Scientist: The target is the DUF2218 domain-containing protein from Sedimenticola thiotaurini.

Target sequence: MMTVTHIATGTGDIYLKKLCHYFARQVPATYSGTKARIEFPFAPCYIDIDQRQMKISIETDNQDALTEAENRLTEQLARLTQQDASTIRWVRSEPL

Starting minibinder: MSLREKLERIRRRIAGSPRLRRIYDANMRAYRRMSPRARRRLEDRLRDMGLLEDDEDEDEFFLKMLANYFRKIA

In silico complex, binder last:
């Protein structure tokens, strides 16, 4: 199972850094350039940014871990972007 | 650092930008209307988000984020 969200933003570099610093308090989180990895339990998360958007993806077979990671990321994204959590959309799919 | 310290450092750095000064001044008007308790809650929220670091590359982002925060609670 894979889930993806895209955040349209010109400040993805700041969001990537703040997300990593926030979650590093509890789980391994690293970033380099335009990419980051946050190691939620059983749900590794990958962040990729460019000048127009930030893409966040999670791939795992553990559905409870997937849901928990989506919820934690949504909460922080809503705070950083100052949007309602309901505007942050996750699209789940099976990987090919 | 404290929110007061961060705002003071930003104020000094933006002295040459009338646009950013206008945003800063509007933020300060809203901030001064807050109770001491509300100011502490805002500071705690910003610190938890990692936004109370002195990174001058983030000054405009910080001022705009704060302006939007004040707009939403008005």
């Amino acid at each position: 199972m894979m889930t993806v969200t895209h955040i349209a933003t010109g400040t993805g570099d700041i969001y990537l850094k703040k997300l990593c610093h926030y979650f590093a308090r509890q789980v391994p989180a690293t970033y380099s350039g335009t990419k980051a990895r946050i190691e939620f339990p059983f749900a590794p998360c990958y962040i990729d940014i460019d000048q127009r958007q930030m893409k966040i993806s999670i791939e795992t077979d553990n559905q409870d871990a997937l849901t928990e990671a989506e919820n934690r990321l949504t909460e922080q994204l809503a705070r950083l972007t100052q949007q309602d959590a309901s505007t942050i959309r996750w699209v789940r799919s099976e990987p090919l | 650092m404290s929110l007061r310290e961060k705002l003071e450092r930003i104020r000094r750095r933006i002295a040459g930008s009338p646009r950013l000064r206008r945003i800063y001044d509007a933020n300060m008007r809203a901030y001064r209307r807050m109770s001491p308790r509300a100011r502490r809650r805002l500071e705690d929220r910003l610190r938890d988000m990692g936004l109370l670091e002195d990174d001058e590359d983030e000054d405009e982002f910080f001022l705009k984020m704060l302006a939007n925060y004040f707009r939403k609670i008005a």

Colleague: All the structures and binding effects discussed here are predicted, not measured.

Scientist: The first trial changes binder Met49 to Leu and Glu53 to Lys. What happens?

Colleague: The pair is expected to reduce affinity sharply. Met49 rests against target Arg79 and Leu80, and Glu53 forms a salt bridge with target Lys18, whereas the variant has no reliable placement. Putting lysine beside lysine may cause repulsion, though either edit could be responsible.

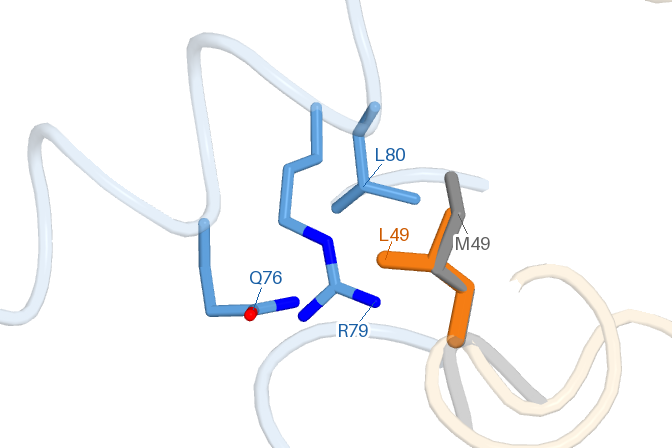
Binder Met49 to Leu is overlaid on the earlier pose near target Gln76, Arg79 and Leu80, with the old side chain gray, the new orange and target residues blue. Dashes in these pictures mark polar contacts in a single prediction; the text goes by what most predictions agree on, which may be fewer bonds.

Scientist: What about Asp48 to Pro and Asp55 to Glu in the starting binder?

Colleague: Predicted affinity is essentially unchanged, so the start remains the current lead. Position 48 trades salt bridges with target Arg25 and Arg79 for contact with Tyr22. Position 55 loses its bridge to target Lys17 and only grazes Lys18. Other polar contacts disappear too, but binder Met49 gains target Lys18, Tyr22 and Gln76, which may compensate.

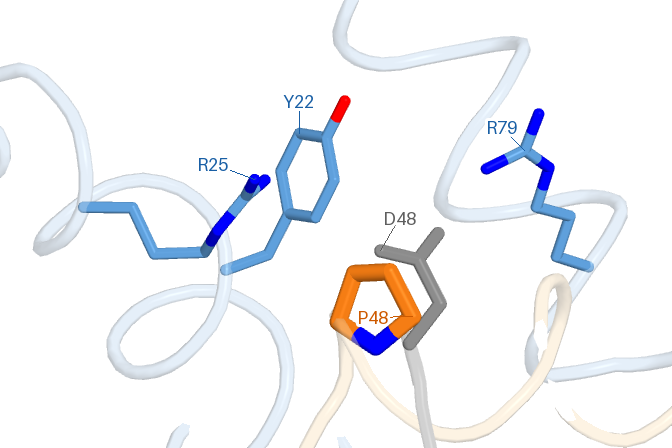
Binder Asp48 to Pro appears with target Tyr22, Arg25 and Arg79.

Scientist: And binder Ile14 to Val with Arg45 to Asp?

Colleague: These are expected to enhance affinity greatly, and both enter the current lead. Arg45 sits near target Arg79, positive against positive, while Asp45 forms a salt bridge with it. That plausibly explains the gain, even though binder Met49 loses target Leu80. Binder position 14 makes no consistent target contact before or after, but an indirect contribution remains possible.

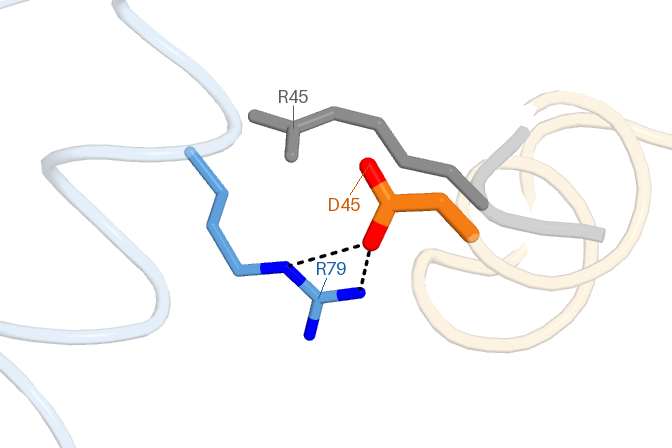
Binder Arg45 to Asp is shown beside target Arg79.

Scientist: How does that binder respond to Met49 to Phe and Asp55 to Phe?

Colleague: They are expected to reduce affinity. Met49 contacts target Arg79, and Phe49 adds Lys18, Tyr22, Gln76 and Leu80. However, Phe55 cannot keep Asp55's salt bridge, which in this lead goes to target Lys18, and binder Met65 stops packing against target Gln82. Those losses may outweigh the added contacts.

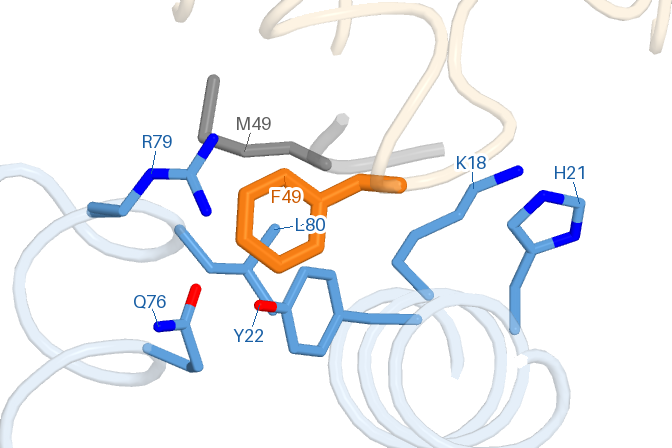
Binder Met49 to Phe appears among target Lys18, His21, Tyr22, Gln76, Arg79 and Leu80.

Scientist: What comes of binder Asp48 to Trp and Leu51 to Gln?

Colleague: A large reduction in affinity is expected. Asp48 pairs with target Arg25 and Arg79, and Leu51 lies against target Lys18. The variant's binding arrangement is uncertain, perhaps because it gives up a complementary charge and a nonpolar contact together.

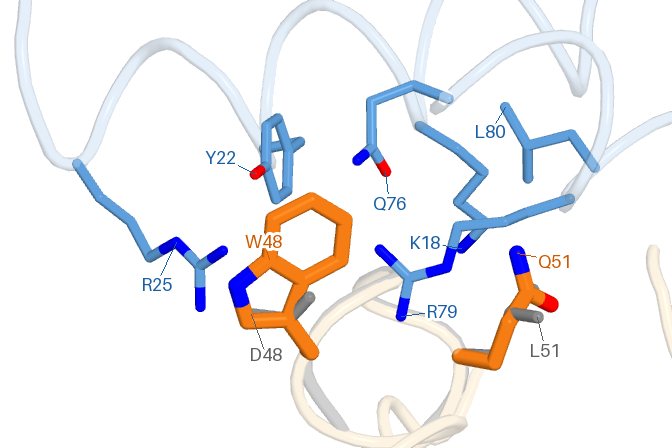
Binder Asp48 to Trp and Leu51 to Gln are overlaid on the earlier pose with target Lys18, Tyr22, Arg25, Gln76, Arg79 and Leu80.

Scientist: In the binder's fourth helix, what do Met65 to Ile and Asn68 to Gln do?

Colleague: They are expected to reduce affinity severely. Both original residues nestle against target Gln82 and hydrogen-bond with it, Met65 through its backbone. No dependable complex emerges afterward. Isoleucine branches near the backbone and glutamine is longer than asparagine, so either might disturb a close fit.

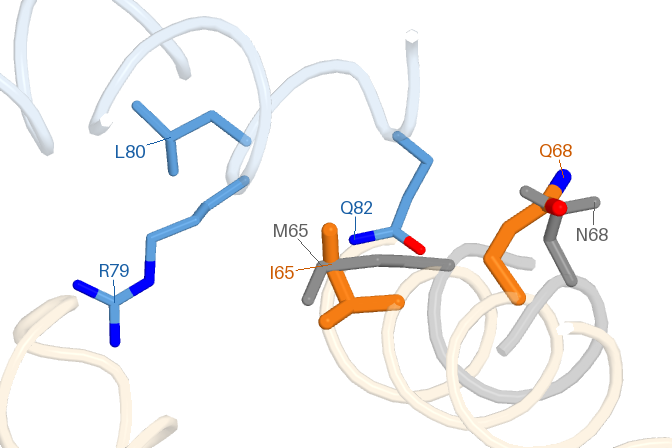
Binder Met65 to Ile and Asn68 to Gln appear with target Arg79, Leu80 and Gln82.

Scientist: Suppose the binder takes Asp45 to Ser and Asn68 to Met.

Colleague: Expect a steep reduction in affinity. The edits remove the charge that pairs with target Arg79 and the amide that hydrogen-bonds to target Gln82. Both losses could matter, but the variant's position is too uncertain to assign new contacts.

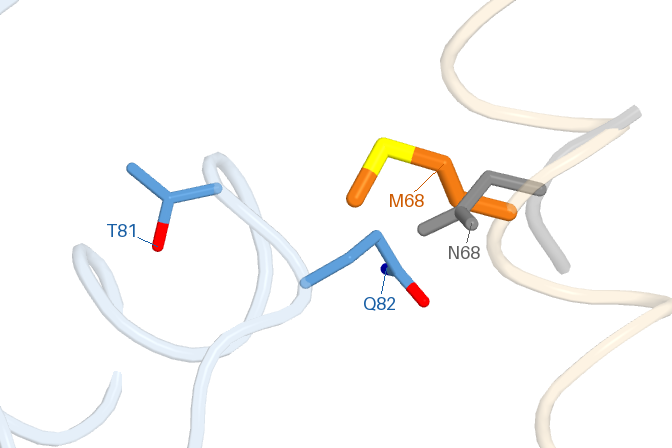
Binder Asn68 to Met is drawn with target Thr81 and Gln82.

Scientist: How about binder Glu58 to Pro with Met65 to Glu?

Colleague: This trial is also expected to reduce affinity greatly. Glu58 touches target Ile14 and bridges to Lys18, while Met65 meets target Gln82. The variant lacks a convincing docking arrangement. Proline may disrupt the fourth helix, and glutamate may be a poor substitute for methionine's nonpolar surface.

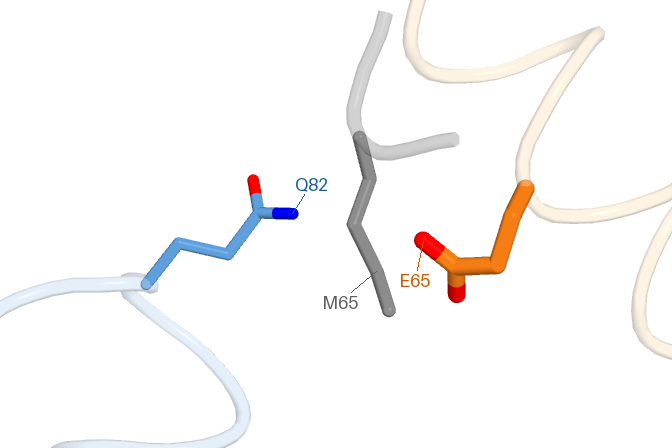
Binder Met65 to Glu is superimposed on the earlier pose beside target Gln82.

Scientist: What follows from binder Arg47 to Gly and Leu51 to Phe?

Colleague: Together they are expected to enhance affinity, and both join the current lead. Arg47 only skims target Arg25, whereas Gly47 makes a backbone hydrogen bond to target His21. In the loop, Phe51 keeps leucine's contact with target Lys18 and also reaches Ile14 and Leu80. The larger ring seems to suit that nonpolar surface, although the two contributions cannot be separated.

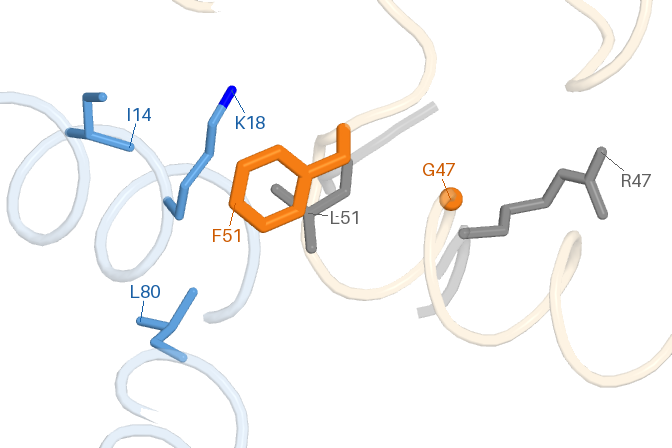
Binder Leu51 to Phe and Arg47 to Gly appear with target Ile14, Lys18 and Leu80.

Scientist: From that binder, what about Asp55 to Trp and Lys72 to Leu?

Colleague: Reduced affinity is expected. Asp55 makes only marginal contact with target Lys17, and tryptophan merely brushes Lys17, Lys18 and Tyr31. Leu72 loses lysine's hydrogen bond to the backbone of target Gln82. The added hydrophobic bulk apparently offers little in exchange.

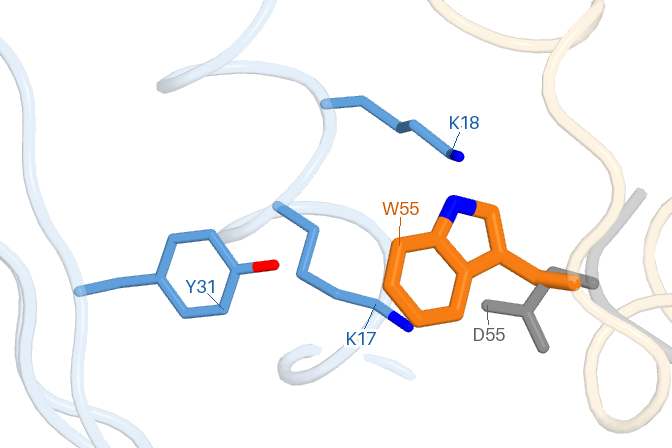
Binder Asp55 to Trp is shown with target Lys17, Lys18 and Tyr31.

Scientist: And binder Asp45 to Leu with Met65 to Phe?

Colleague: Affinity is expected to stay about level, so neither is kept. Leu45 gives up the salt bridge to target Arg79. Phe65 retains methionine's contacts with target Gln82 and adds Leu80, which binder Met49 also reaches, while binder Phe51 loses target Ile14. New packing may offset the losses, suggesting that the bridge is not indispensable.

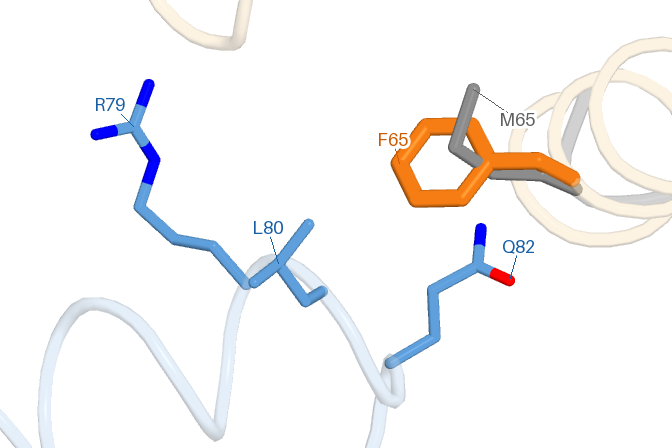
Binder Met65 to Phe appears beside target Arg79, Leu80 and Gln82.

Scientist: What do binder Met49 to Gln and Glu58 to Met give?

Colleague: They are expected to reduce affinity substantially. Met49 leans on target Arg79, and Glu58 engages target Ile14 and Lys18, but their replacements cannot be located reliably against the target. Added polarity at 49, lost charge at 58, or both could account for it.

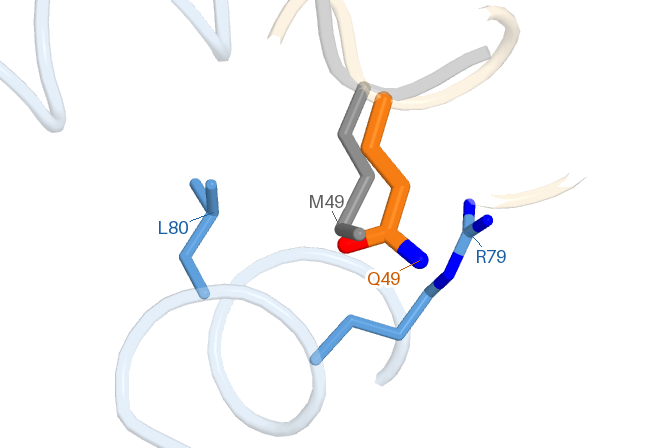
Binder Met49 to Gln is overlaid on the earlier pose near target Arg79 and Leu80.

Scientist: How do binder Phe51 to Tyr and Phe61 to Ala fare?

Colleague: The expected result is greatly reduced affinity. Tyr51 hydrogen-bonds to the backbone of target Leu80 but loses Ile14. Ala61 keeps target Thr11 and Ile14 but no longer reaches Tyr15. Binder Asp48 also loses target Tyr22, Arg25 and Arg79, while the fourth helix gains contacts with target Thr81 and Gln82. This suggests an unfavorable shift across the interface.

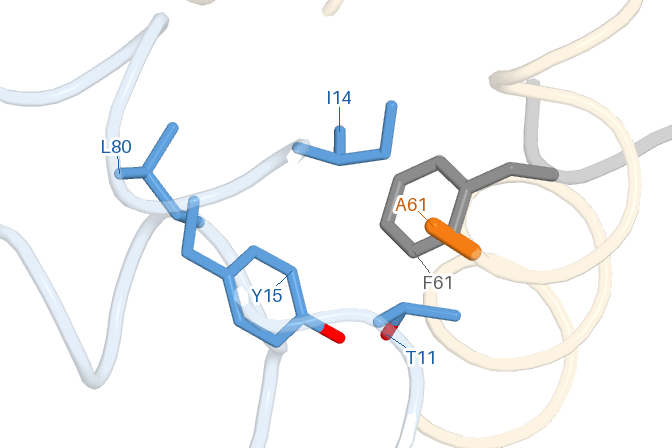
Binder Phe61 to Ala is drawn with target Thr11, Ile14, Tyr15 and Leu80.

Scientist: What about binder Glu58 to Tyr and Asn68 to Thr?

Colleague: That combination is expected to reduce affinity sharply, and it leaves the bound arrangement unresolved. Tyrosine lacks the charge for Glu58's bridge to target Lys18, and threonine may be too short to reproduce Asn68's hydrogen bond to target Gln82.

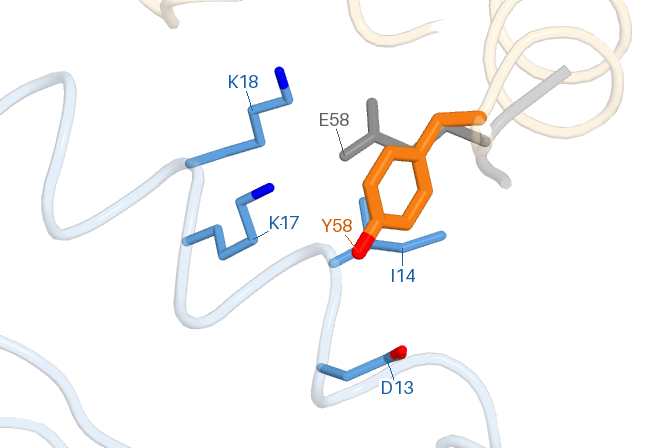
Binder Glu58 to Tyr appears with target Asp13, Ile14, Lys17 and Lys18.

Scientist: Suppose binder Gly47 to Ala accompanies Met65 to Phe.

Colleague: No appreciable change in affinity is expected, and the current lead stays. Ala47 only grazes target His21, without glycine's backbone hydrogen bond. Phe65 again holds target Gln82 and adds Leu80, as binder Phe51 loses target Ile14. Phenylalanine therefore looks tolerable at 65, with no net benefit in either pairing.

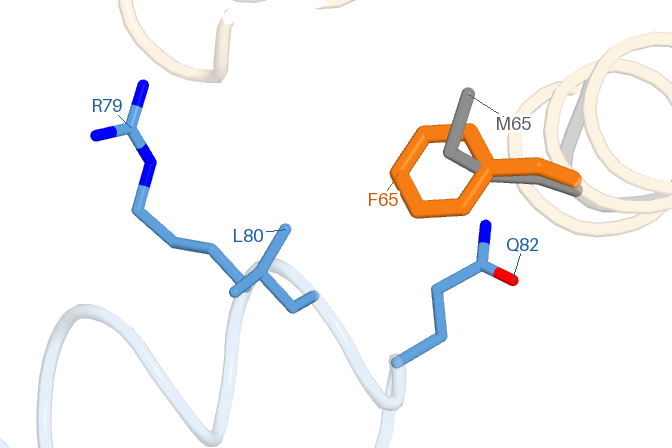
Binder Met65 to Phe is shown near target Arg79, Leu80 and Gln82.

Scientist: And binder Asp45 to Pro with Met65 to Ile?

Colleague: These are expected to reduce affinity heavily. The original residues engage target Arg79 and Gln82, respectively, and the variant yields no trustworthy complex. Proline removes a charge and may distort the third helix. Ile65 now features in two large predicted losses, though never alone.

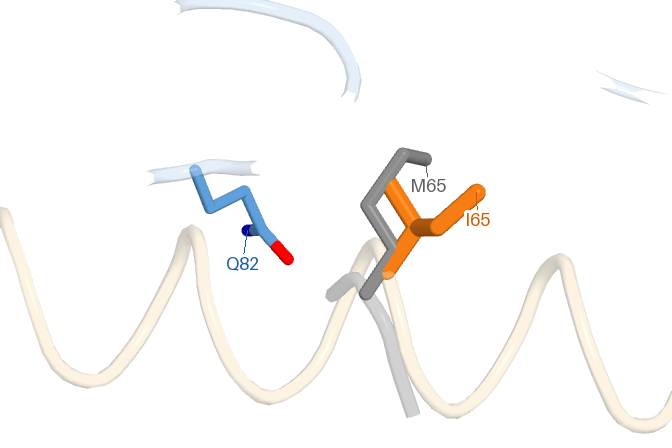
Binder Met65 to Ile is superimposed on the earlier pose with target Gln82.

Scientist: What happens with binder Asp48 to Gln and Phe51 to Tyr?

Colleague: A major reduction in affinity is expected. Gln48 still touches target Arg25 but loses Tyr22 and the salt bridges to Arg25 and Arg79. Tyr51 keeps target Lys18 and Leu80 but again loses Ile14. A new bridge from binder Asp55 to target Lys18 seems insufficient to compensate.

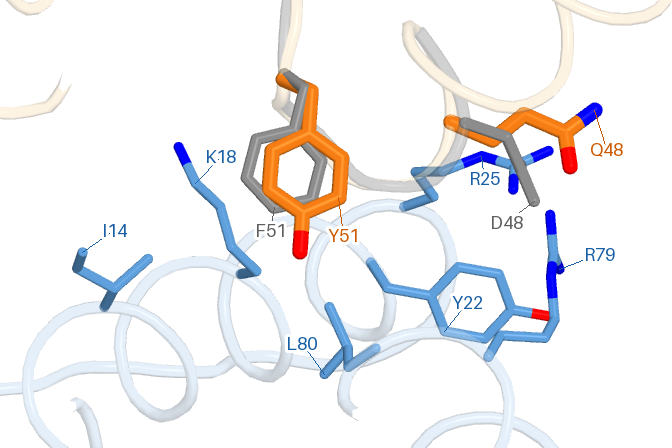
Binder Asp48 to Gln and Phe51 to Tyr appear among target Ile14, Lys18, Tyr22, Arg25, Arg79 and Leu80.

Scientist: How about binder Asp45 to Ser and Tyr69 to Arg?

Colleague: They are expected to reduce affinity greatly. Ser45 replaces the salt bridge to target Arg79 with a hydrogen bond. Tyr69 skims target Gln82, and Arg69 lightly touches both that residue and Arg79. Removing a negative charge while adding a positive one near this arginine is a plausible cause.

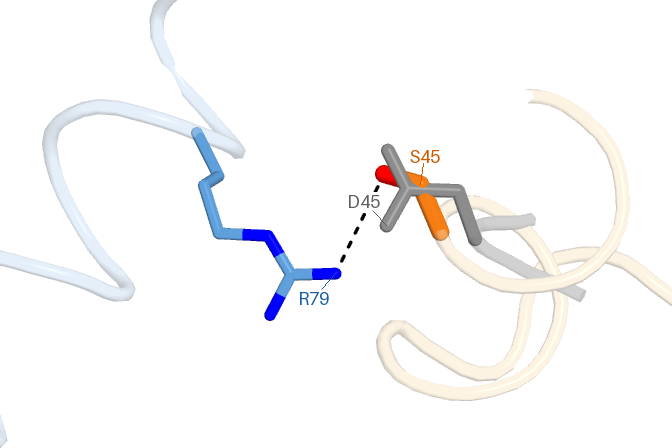
Binder Asp45 to Ser is drawn beside target Arg79.

Scientist: Which design comes out best overall?

Colleague: The binder carrying Ile14 to Val, Arg45 to Asp, Arg47 to Gly and Leu51 to Phe. Together these are expected to enhance affinity greatly over the start, and the interface is predicted with confidence.

Final sequence: MSLREKLERIRRRVAGSPRLRRIYDANMRAYRRMSPRARRRLEDDLGDMGFLEDDEDEDEFFLKMLANYFRKIA

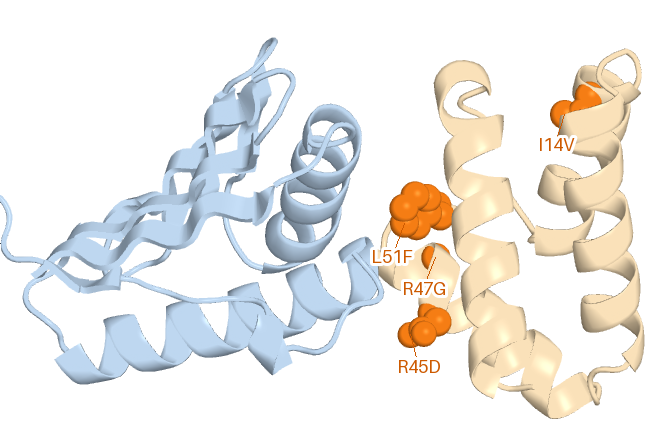
The whole final complex shows the target in pale blue and the binder in pale orange, with side chains that differ from the start as orange spheres.

Scientist: So what does this target want from a binder?

Colleague: The predictions favor acidic side chains facing its basic ones: binder Asp45 at target Arg79, Asp48 at target Arg25 and Arg79, and Glu58 at target Lys18. They also favor nonpolar packing, with binder Met49 against target Arg79, Phe51 across target Ile14, Lys18 and Leu80, and Phe61 over target Thr11, Ile14 and Tyr15. Binder Gly47 offers its backbone to target His21. Around target Gln82, the preferred binder residues are methionine or phenylalanine at 65, with Asn68 and Lys72 supplying hydrogen bonds.

Because the edits come in pairs, rules for single binder positions remain inferences. The predictions argue against positive charge near target Arg79, polar replacements at binder 49 or 51, aromatic bulk at 55, alanine at 61, isoleucine or glutamate at 65, and replacing Glu58 or Asn68. Losing the acid at 45 or 48 appears tolerable only where new packing accompanies it, and extra contacts alone do not ensure higher predicted affinity.